Side-chain changes in a minibinder against a Kordiimonas DUF1801 protein

The target, a DUF1801 domain-containing protein from Kordiimonas (possibly just one domain of it): MTIKPETVSAIMPAGFSTAVDKFLAALTHPRMADINVVRQPILAAHEELTEQVKWNAPSFCIDGDDRITMRLQPKAQVQVILHCGARAKTREGFSFDDPDRLARWIKPDRGVVDFRDQEDIATKQNAFACLVRRWAIATR

The starting binder, 65 residues long: MSEAEIRRYRRYVRRQFAEERARGVAPEDIADALIDVGIGNFLGYLSEREQERIIREEFERVVRQ

The two are predicted to dock like this:
């Protein structure tokens, strides 16, 4: 039996928004289960993180400022962008250590983590949860 | 690519500029975020080239007042 998006929302930790669930249901993405597995550690990363639809994707912010946005297009892509939105100027002295090199860094404060398939998610999941927690703290 | 999709995207871009400018963000930084974070998630609607054109148009409009 395949778990439907609304069923997953009902049993997942607090933070999954109805608006994001509806957005995802309309997206017709072939990897919906993977998306929700990746969403969970992001929302658990910091108590101040809240979820919304922004950038045409699930986006996670602290006090209205962007911190993490999923990239789910084209087709079957599942990626996570670590960023500070439009306020993404390189801070003087800002550095962020990615020891497992999980992300490809476009800028010192803008990185992309790719999840190629279910096996890739399982391999990266613990390091990813740590990375997003550290990111949320470092960019607060 | 329909006029409706272009109008919807232009409205989205305009809203992003308006909201971030209200927070004191420079137009250049807003355009950069739309390119770096936003374009990928709109590729089902509009090509990268079309999105860049609309972003540039809105940037120029905002800078000129």
């Amino acid at each position: 039996m395949t778990i439907k998006p609304e069923t997953v929302s009902a049993i997942m930790p607090a933070g999954f928004s109805t608006a994001v669930d509806k957005f995802l249901a309309a997206l017709t993405h072939p990897r919906m289960a993977d998306i929700n597995v990746v969403r969970q550690p992001i929302l658990a990363a910091h108590e101040e993180l809240t979820e919304q639809v922004k950038w045409n994707a699930p986006s996670f912010c602290i006090d209205g400022d962007d911190r993490i946005t999923m990239r789910l297009q084209p087709k079957a892509q599942v990626q996570v962008i670590l960023h500070c939105g439009a306020r993404a100027k390189t801070r003087e002295g800002f550095s962020f250590d990615d020891p497992d090199r999980l992300a490809r860094w476009i800028k010192p404060d803008r990185g992309v983590v790719d999840f190629r398939d279910q096996e890739d998610i399982a391999t990266k999941q613990n390091a990813f949860a740590c990375l997003v927690r550290r990111w949320a703290i470092a960019t607060r | 690519m329909s006029e409706a999709e272009i109008r919807r995207y232009r409205r989205y871009v305009r809203r992003q500029f308006a909201e971030e400018r209200a927070r004191g963000v420079a137009p250049e930084d807003i355009a950069d975020a739309l390119i770096d974070v936003g374009i990928g998630n709109f590729l089902g609607y509009l090509s990268e080239r079309e999105q860049e054109r609309i972003i540039r148009e809105e940037f120029e409009r905002v800078v000129r007042q």

The site combined the target's strand residues Lys54, Thr69, Arg71, Lys107 and Arg110 with loops bearing Trp55, Asn56, Gln73 and the stretch from His83 to Lys89. The binder met this partly aromatic, partly basic surface with its first two helices and the loop after each. Every verdict on binding came from a computed assessment of the interface, and the structures too were predicted, not measured. Each step was compared with the baseline, the best design up to that point.

Step 1. The change p.Ala33Phe, in helix 2, was predicted to be advantageous and became the baseline. Alanine had touched the target's Trp55 and Ala86, while phenylalanine also reached His83, Gly85 and Arg110, probably filling space that a methyl group left empty. The binder's Val37 traded target Trp55 for Ile81. The design improved even though salt bridges from binder Glu20 and Arg23 disappeared.

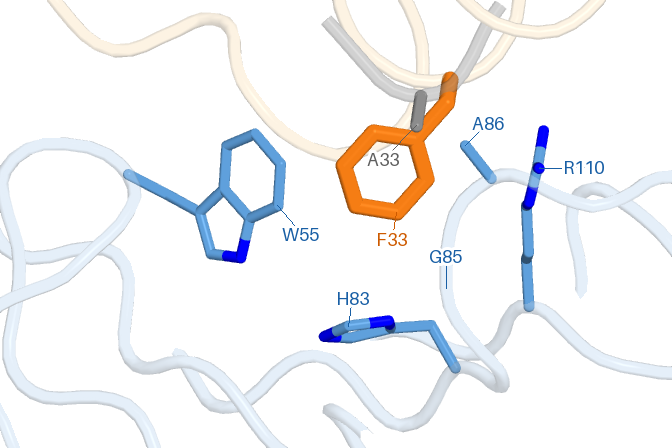
The p.Ala33Phe change beside target Trp55, His83, Gly85, Ala86 and Arg110, with the old side chain gray, the new one orange and target residues blue. Dashes in these pictures mark polar contacts in a single prediction; the text goes by what most predictions agree on, which may be fewer bonds.

Step 2. Together, p.Arg23Lys in helix 1 and p.Gly38Arg in the loop after helix 2 were predicted to be advantageous, and both were carried forward. Like arginine, Lys23 sat near the target's similarly charged Lys54 and made a backbone hydrogen bond to Arg87. Arg38 grazed target Arg71, where glycine had no lasting contact. The gain may have been indirect, since binder Tyr12 newly engaged target Trp55 and Asn56, and Val37's backbone bonded to Arg71. Neither change could be credited alone.

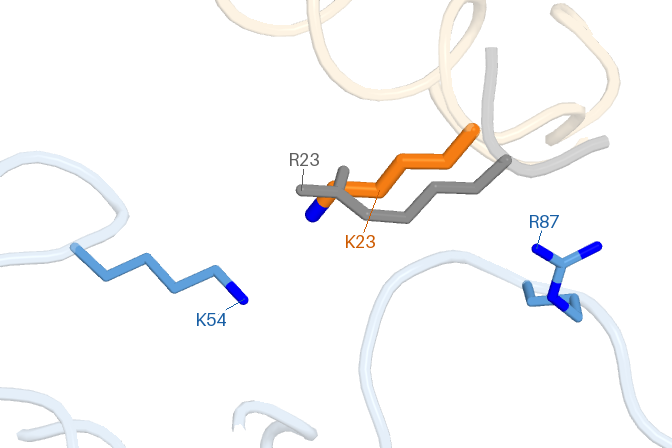
The p.Arg23Lys change with target Lys54 and Arg87.

Step 3. Combining p.Asp29Asn and p.Val37Ser in helix 2 was predicted to be severely damaging. Position 29 gave up packing on the target's Ala88 for glancing contacts nearby. Ser37 kept the backbone bond to target Arg71 but no longer rested on Ile81. Losing valine's methyl groups plausibly hurt, although the lost charge at 29 could also have mattered.

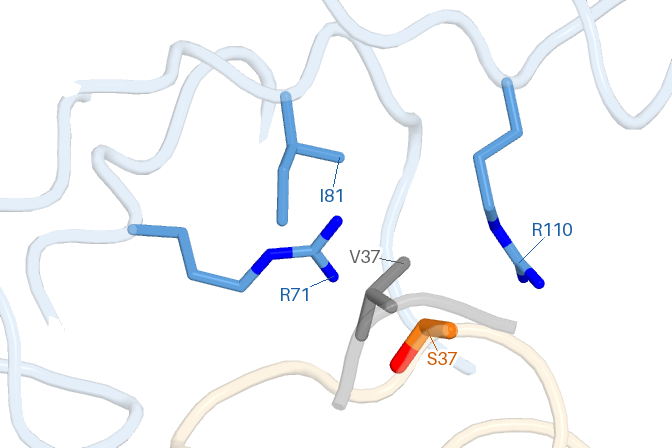
The p.Val37Ser change with target Arg71, Ile81 and Arg110.

Step 4. The pair p.Phe33Tyr and p.Asp36Thr, also in helix 2, was predicted to be very damaging. The binder shifted, and Tyr33 lost the target's Trp55 and His83. Thr36 offered a hydrogen bond to target Arg110 in place of aspartate's salt bridges to Lys107 and Arg110. Binder Asp32 took over those bridges without rescuing the design. A poorly accommodated tyrosine hydroxyl, the missing charge, or both could have been responsible.

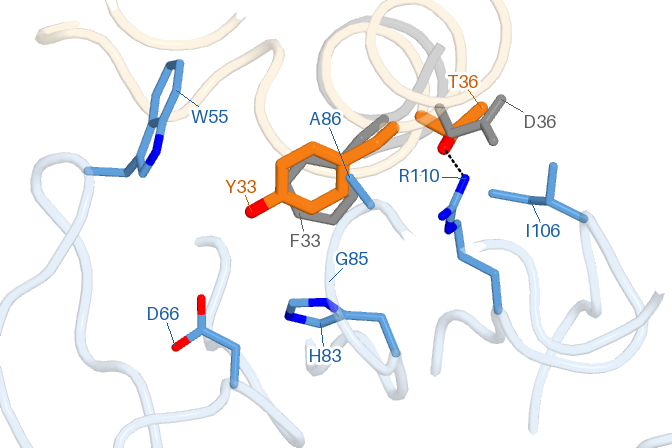
The p.Phe33Tyr and p.Asp36Thr changes with target residues including Trp55, His83, Ile106 and Arg110.

Step 5. In the loop after helix 2, p.Asn41Pro was predicted to be tolerated, leaving the baseline unchanged. Asparagine had by then only brushed the target's Gln73. Proline lay against target Asn56, while binder Phe42 left that residue and Glu20 left Ala86. The loop apparently accepted a rigid residue here.

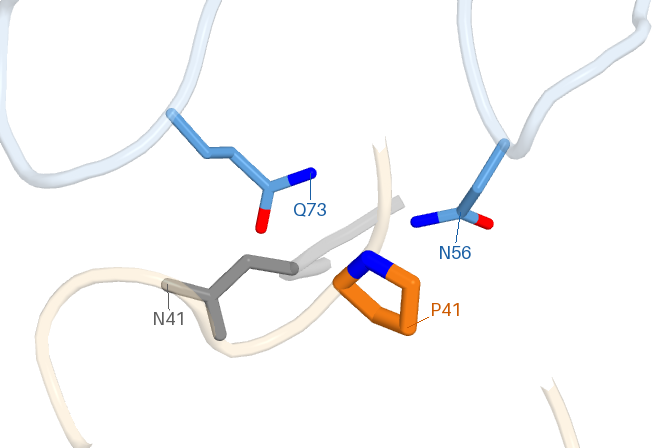
The p.Asn41Pro change with target Asn56 and Gln73.

Step 6. Heavy damage was predicted for p.Phe33His. Histidine retained most of phenylalanine's neighbors and added a hydrogen bond to the backbone of target Gly85, but lost His83. A smaller, more polar ring seemed a poor substitute despite the extra bond.

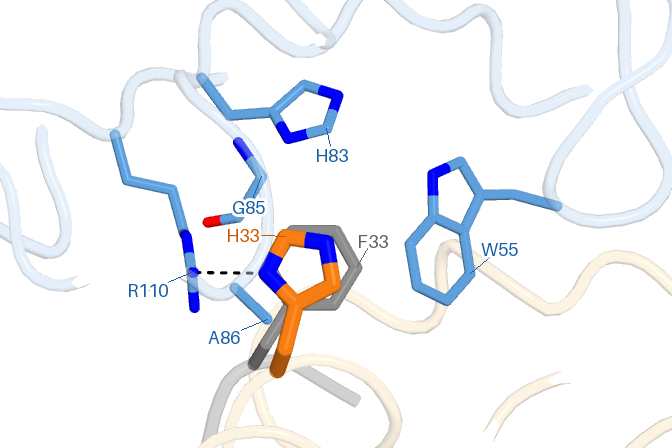
The p.Phe33His change with target Trp55, His83, Gly85, Ala86 and Arg110.

Step 7. At the same position, p.Phe33Leu was predicted to be strongly damaging. Leucine still touched the target's Trp55, Gly85, Ala86 and Arg110, but not His83, so hydrophobicity alone appeared insufficient. Only phenylalanine had reached His83 from position 33, suggesting that the length and flat shape of its nonpolar ring mattered.

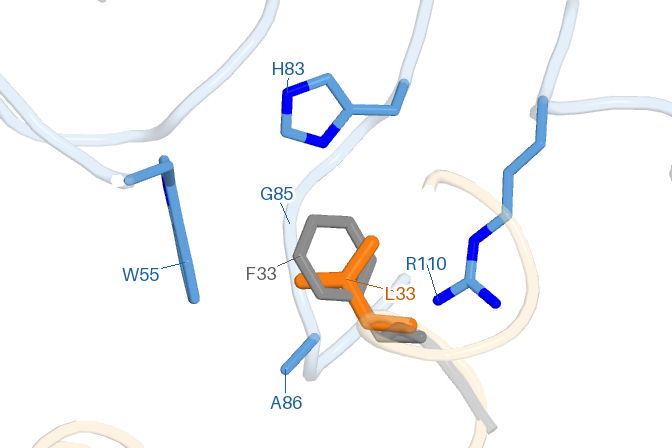
The p.Phe33Leu change with target Trp55, His83, Gly85, Ala86 and Arg110.

Step 8. The loop change p.Ile39Val was predicted to be tolerated, but brought no gain and was not kept. Isoleucine had packed against the target's Trp55, Thr69 and Ile81. Valine held on to Trp55 and met Ala57 and Arg71 instead, so a shorter branched hydrophobe apparently found comparable packing.

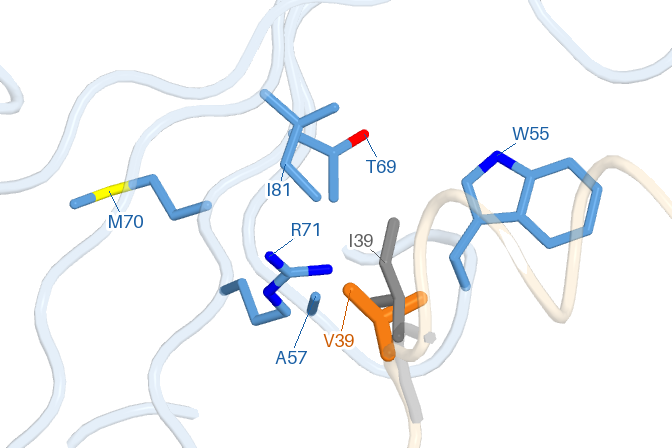
The p.Ile39Val change with target Trp55, Ala57, Thr69, Arg71 and Ile81.

Step 9. Pairing p.Gln16Arg in helix 1 with p.Ile39Ser was predicted to be damaging. Arg16 leaned on the target's Trp55 as glutamine had. Ser39 only skimmed Trp55 and Asn56, abandoning isoleucine's hydrophobic packing. That made serine the likelier cause, though neither change was tried alone.

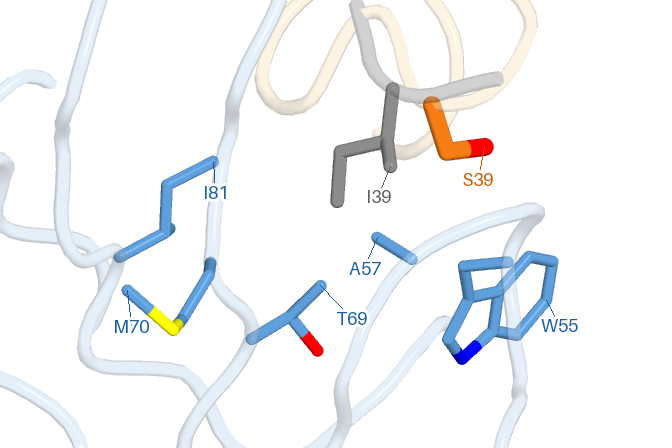
The p.Ile39Ser change with target Trp55, Thr69 and Ile81.

Step 10. The prediction for p.Tyr12Asp, in helix 1, was that it would be damaging. Tyrosine had covered the target's Trp55 and Asn56 and hydrogen-bonded to the Trp55 backbone. Aspartate made only a hydrogen bond to Asn56, which presumably could not replace the broad surface of a ring.

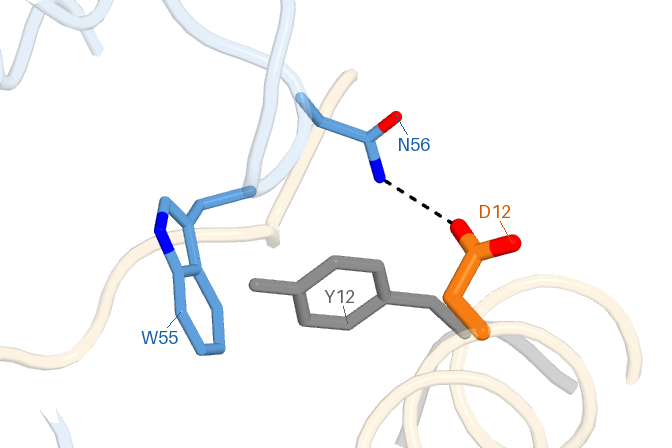
The p.Tyr12Asp change with target Trp55 and Asn56.

Step 11. Further along helix 1, p.Glu20Ile was predicted to be highly damaging. Glutamate had packed against the target's Trp55 and Ala86. With isoleucine, the binder could not be placed reliably, so there were no trustworthy new contacts to explain the result. Adding hydrophobicity beside a tryptophan was no guarantee of improvement.

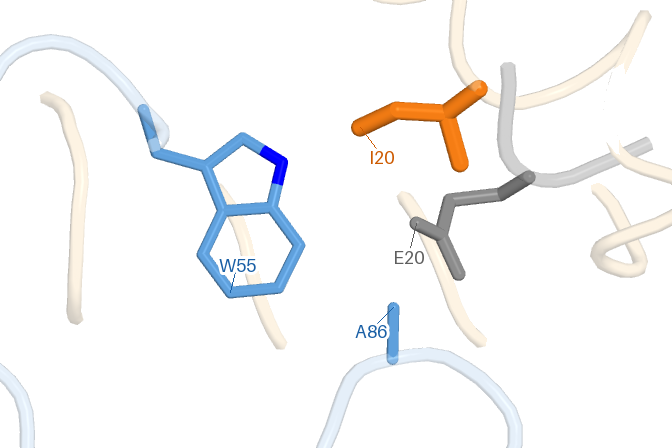
The p.Glu20Ile change with target Trp55 and Ala86.

Step 12. Shortening a helix 2 side chain with p.Ile30Ala was predicted to be damaging. Isoleucine had made only marginal contact with the target's Ala86, and alanine made nothing persistent. However, binder Tyr12 and Glu20 both lost their hold on target Trp55. Ile30 may therefore have helped position helix 1.

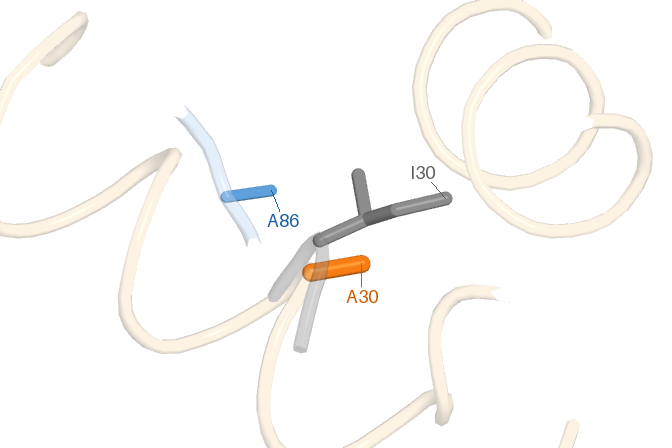
The p.Ile30Ala change with target Ala86.

Step 13. The change p.Val37Thr was predicted to be advantageous and entered the baseline. Like valine, threonine packed on the target's Ile81 and bonded through its backbone to Arg71, so the contacts did not explain the gain. Unlike serine, it preserved valine's branched shape, and its hydroxyl may have suited the polar surroundings.

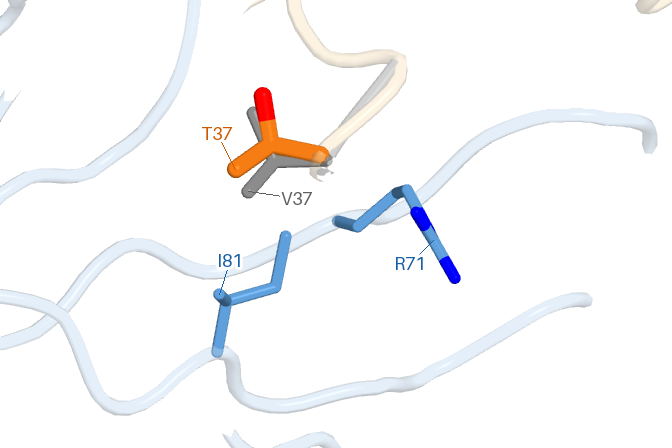
The p.Val37Thr change with target Arg71 and Ile81.

Step 14. In the loop, p.Phe42Thr was predicted to be tolerated, and the baseline stood. Phenylalanine had rested on the target's helical Phe23 and nearby Leu27. Threonine lost Leu27 but retained Phe23 and the backbone hydrogen bond to target Gln73, suggesting that a large ring was optional here.

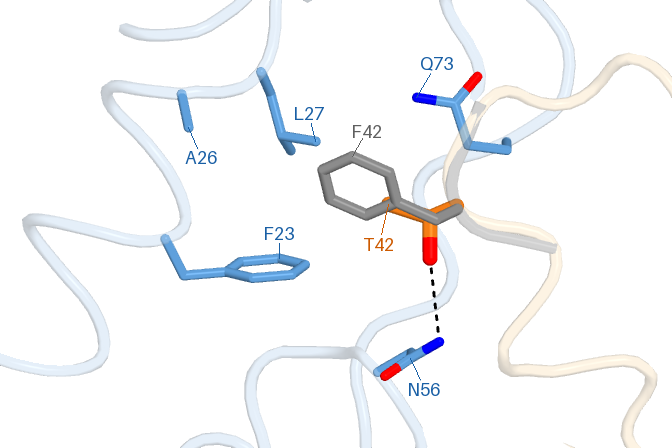
The p.Phe42Thr change with target Phe23, Leu27 and Gln73.

Step 15. Made together, p.Thr37Gln and p.Phe42Met were predicted to be badly damaging. Gln37 kept the backbone bond to target Arg71 but lost Ile81, as serine had. Met42 held no stable contact, and binder Asp36 and Ile39 also lost packing. The interface seemed to loosen along this whole stretch, with either change a possible cause.

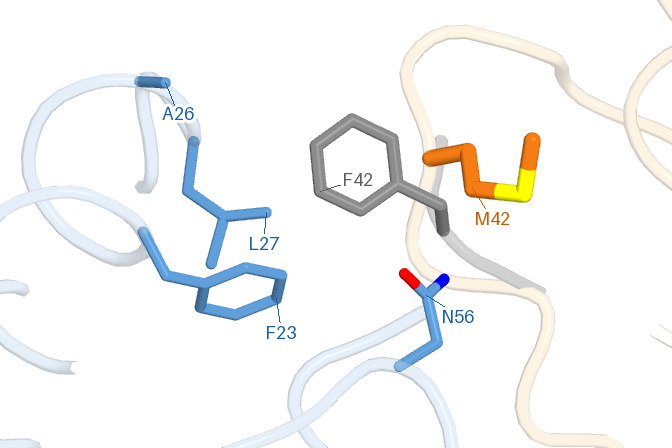
The p.Phe42Met change with target Phe23, Ala26, Leu27 and Asn56.

Step 16. In helix 2, p.Asp32Trp was predicted to be damaging. Both side chains merely grazed the target's Arg110, so the bulky ring gained nothing. Meanwhile, binder Asp36 lost packing on Arg110, Ile39 left target Arg71, and Gly40 lost its backbone bond to target Asn56. Extra bulk or the loss of negative charge may have unsettled these contacts.

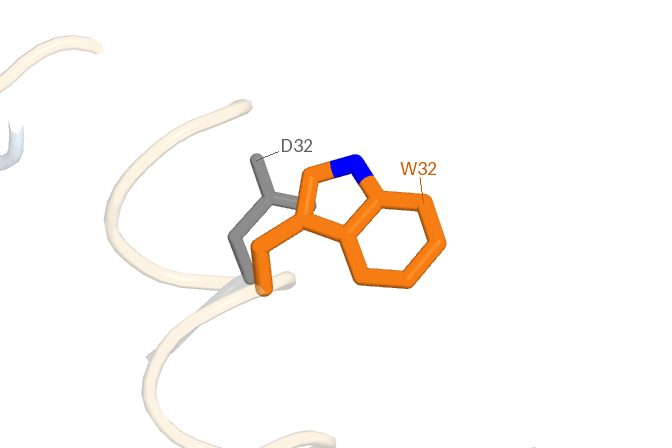
The p.Asp32Trp change, with no target residue close enough to be drawn.

The best design came from step 13 and carried p.Arg23Lys, p.Ala33Phe, p.Val37Thr and p.Gly38Arg. It had a confidently modelled interface and a far better predicted outcome than the start.

Its sequence: MSEAEIRRYRRYVRRQFAEERAKGVAPEDIADFLIDTRIGNFLGYLSEREQERIIREEFERVVRQ

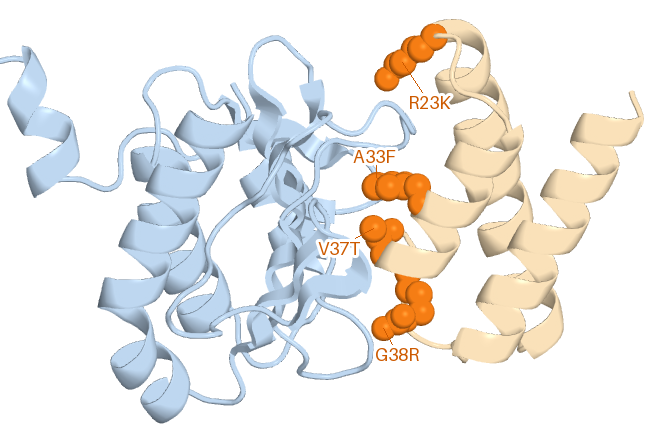
The final complex, with the target pale blue, the binder pale orange and side chains that differ from the start as orange spheres.

Overall, the predictions favored a binder that surrounded the target's Trp55, using Tyr12, Gln16, Glu20, Phe33, Leu34, Ile39 and the backbone of Gly40. The clearest preference was for phenylalanine at binder position 33, spanning target Trp55 and His83. They also favored tyrosine at 12, glutamate at 20 and a supporting isoleucine at 30. Position 37 did best with a small branched side chain against target Ile81, threonine ahead of valine. Paired changes suggested, less firmly, keeping an acid at 36 facing target Lys107 and Arg110, and a branched hydrophobe at 39.

Binder positions 41 and 42 allowed some freedom, while Lys23 and Arg38 helped as a pair despite lying near positive target residues. The predictions argued against histidine or leucine at 33, isoleucine at 20, tryptophan at 32, and shrinking Tyr12 or Ile30. A new hydrogen bond or salt bridge generally did not make up for lost packing.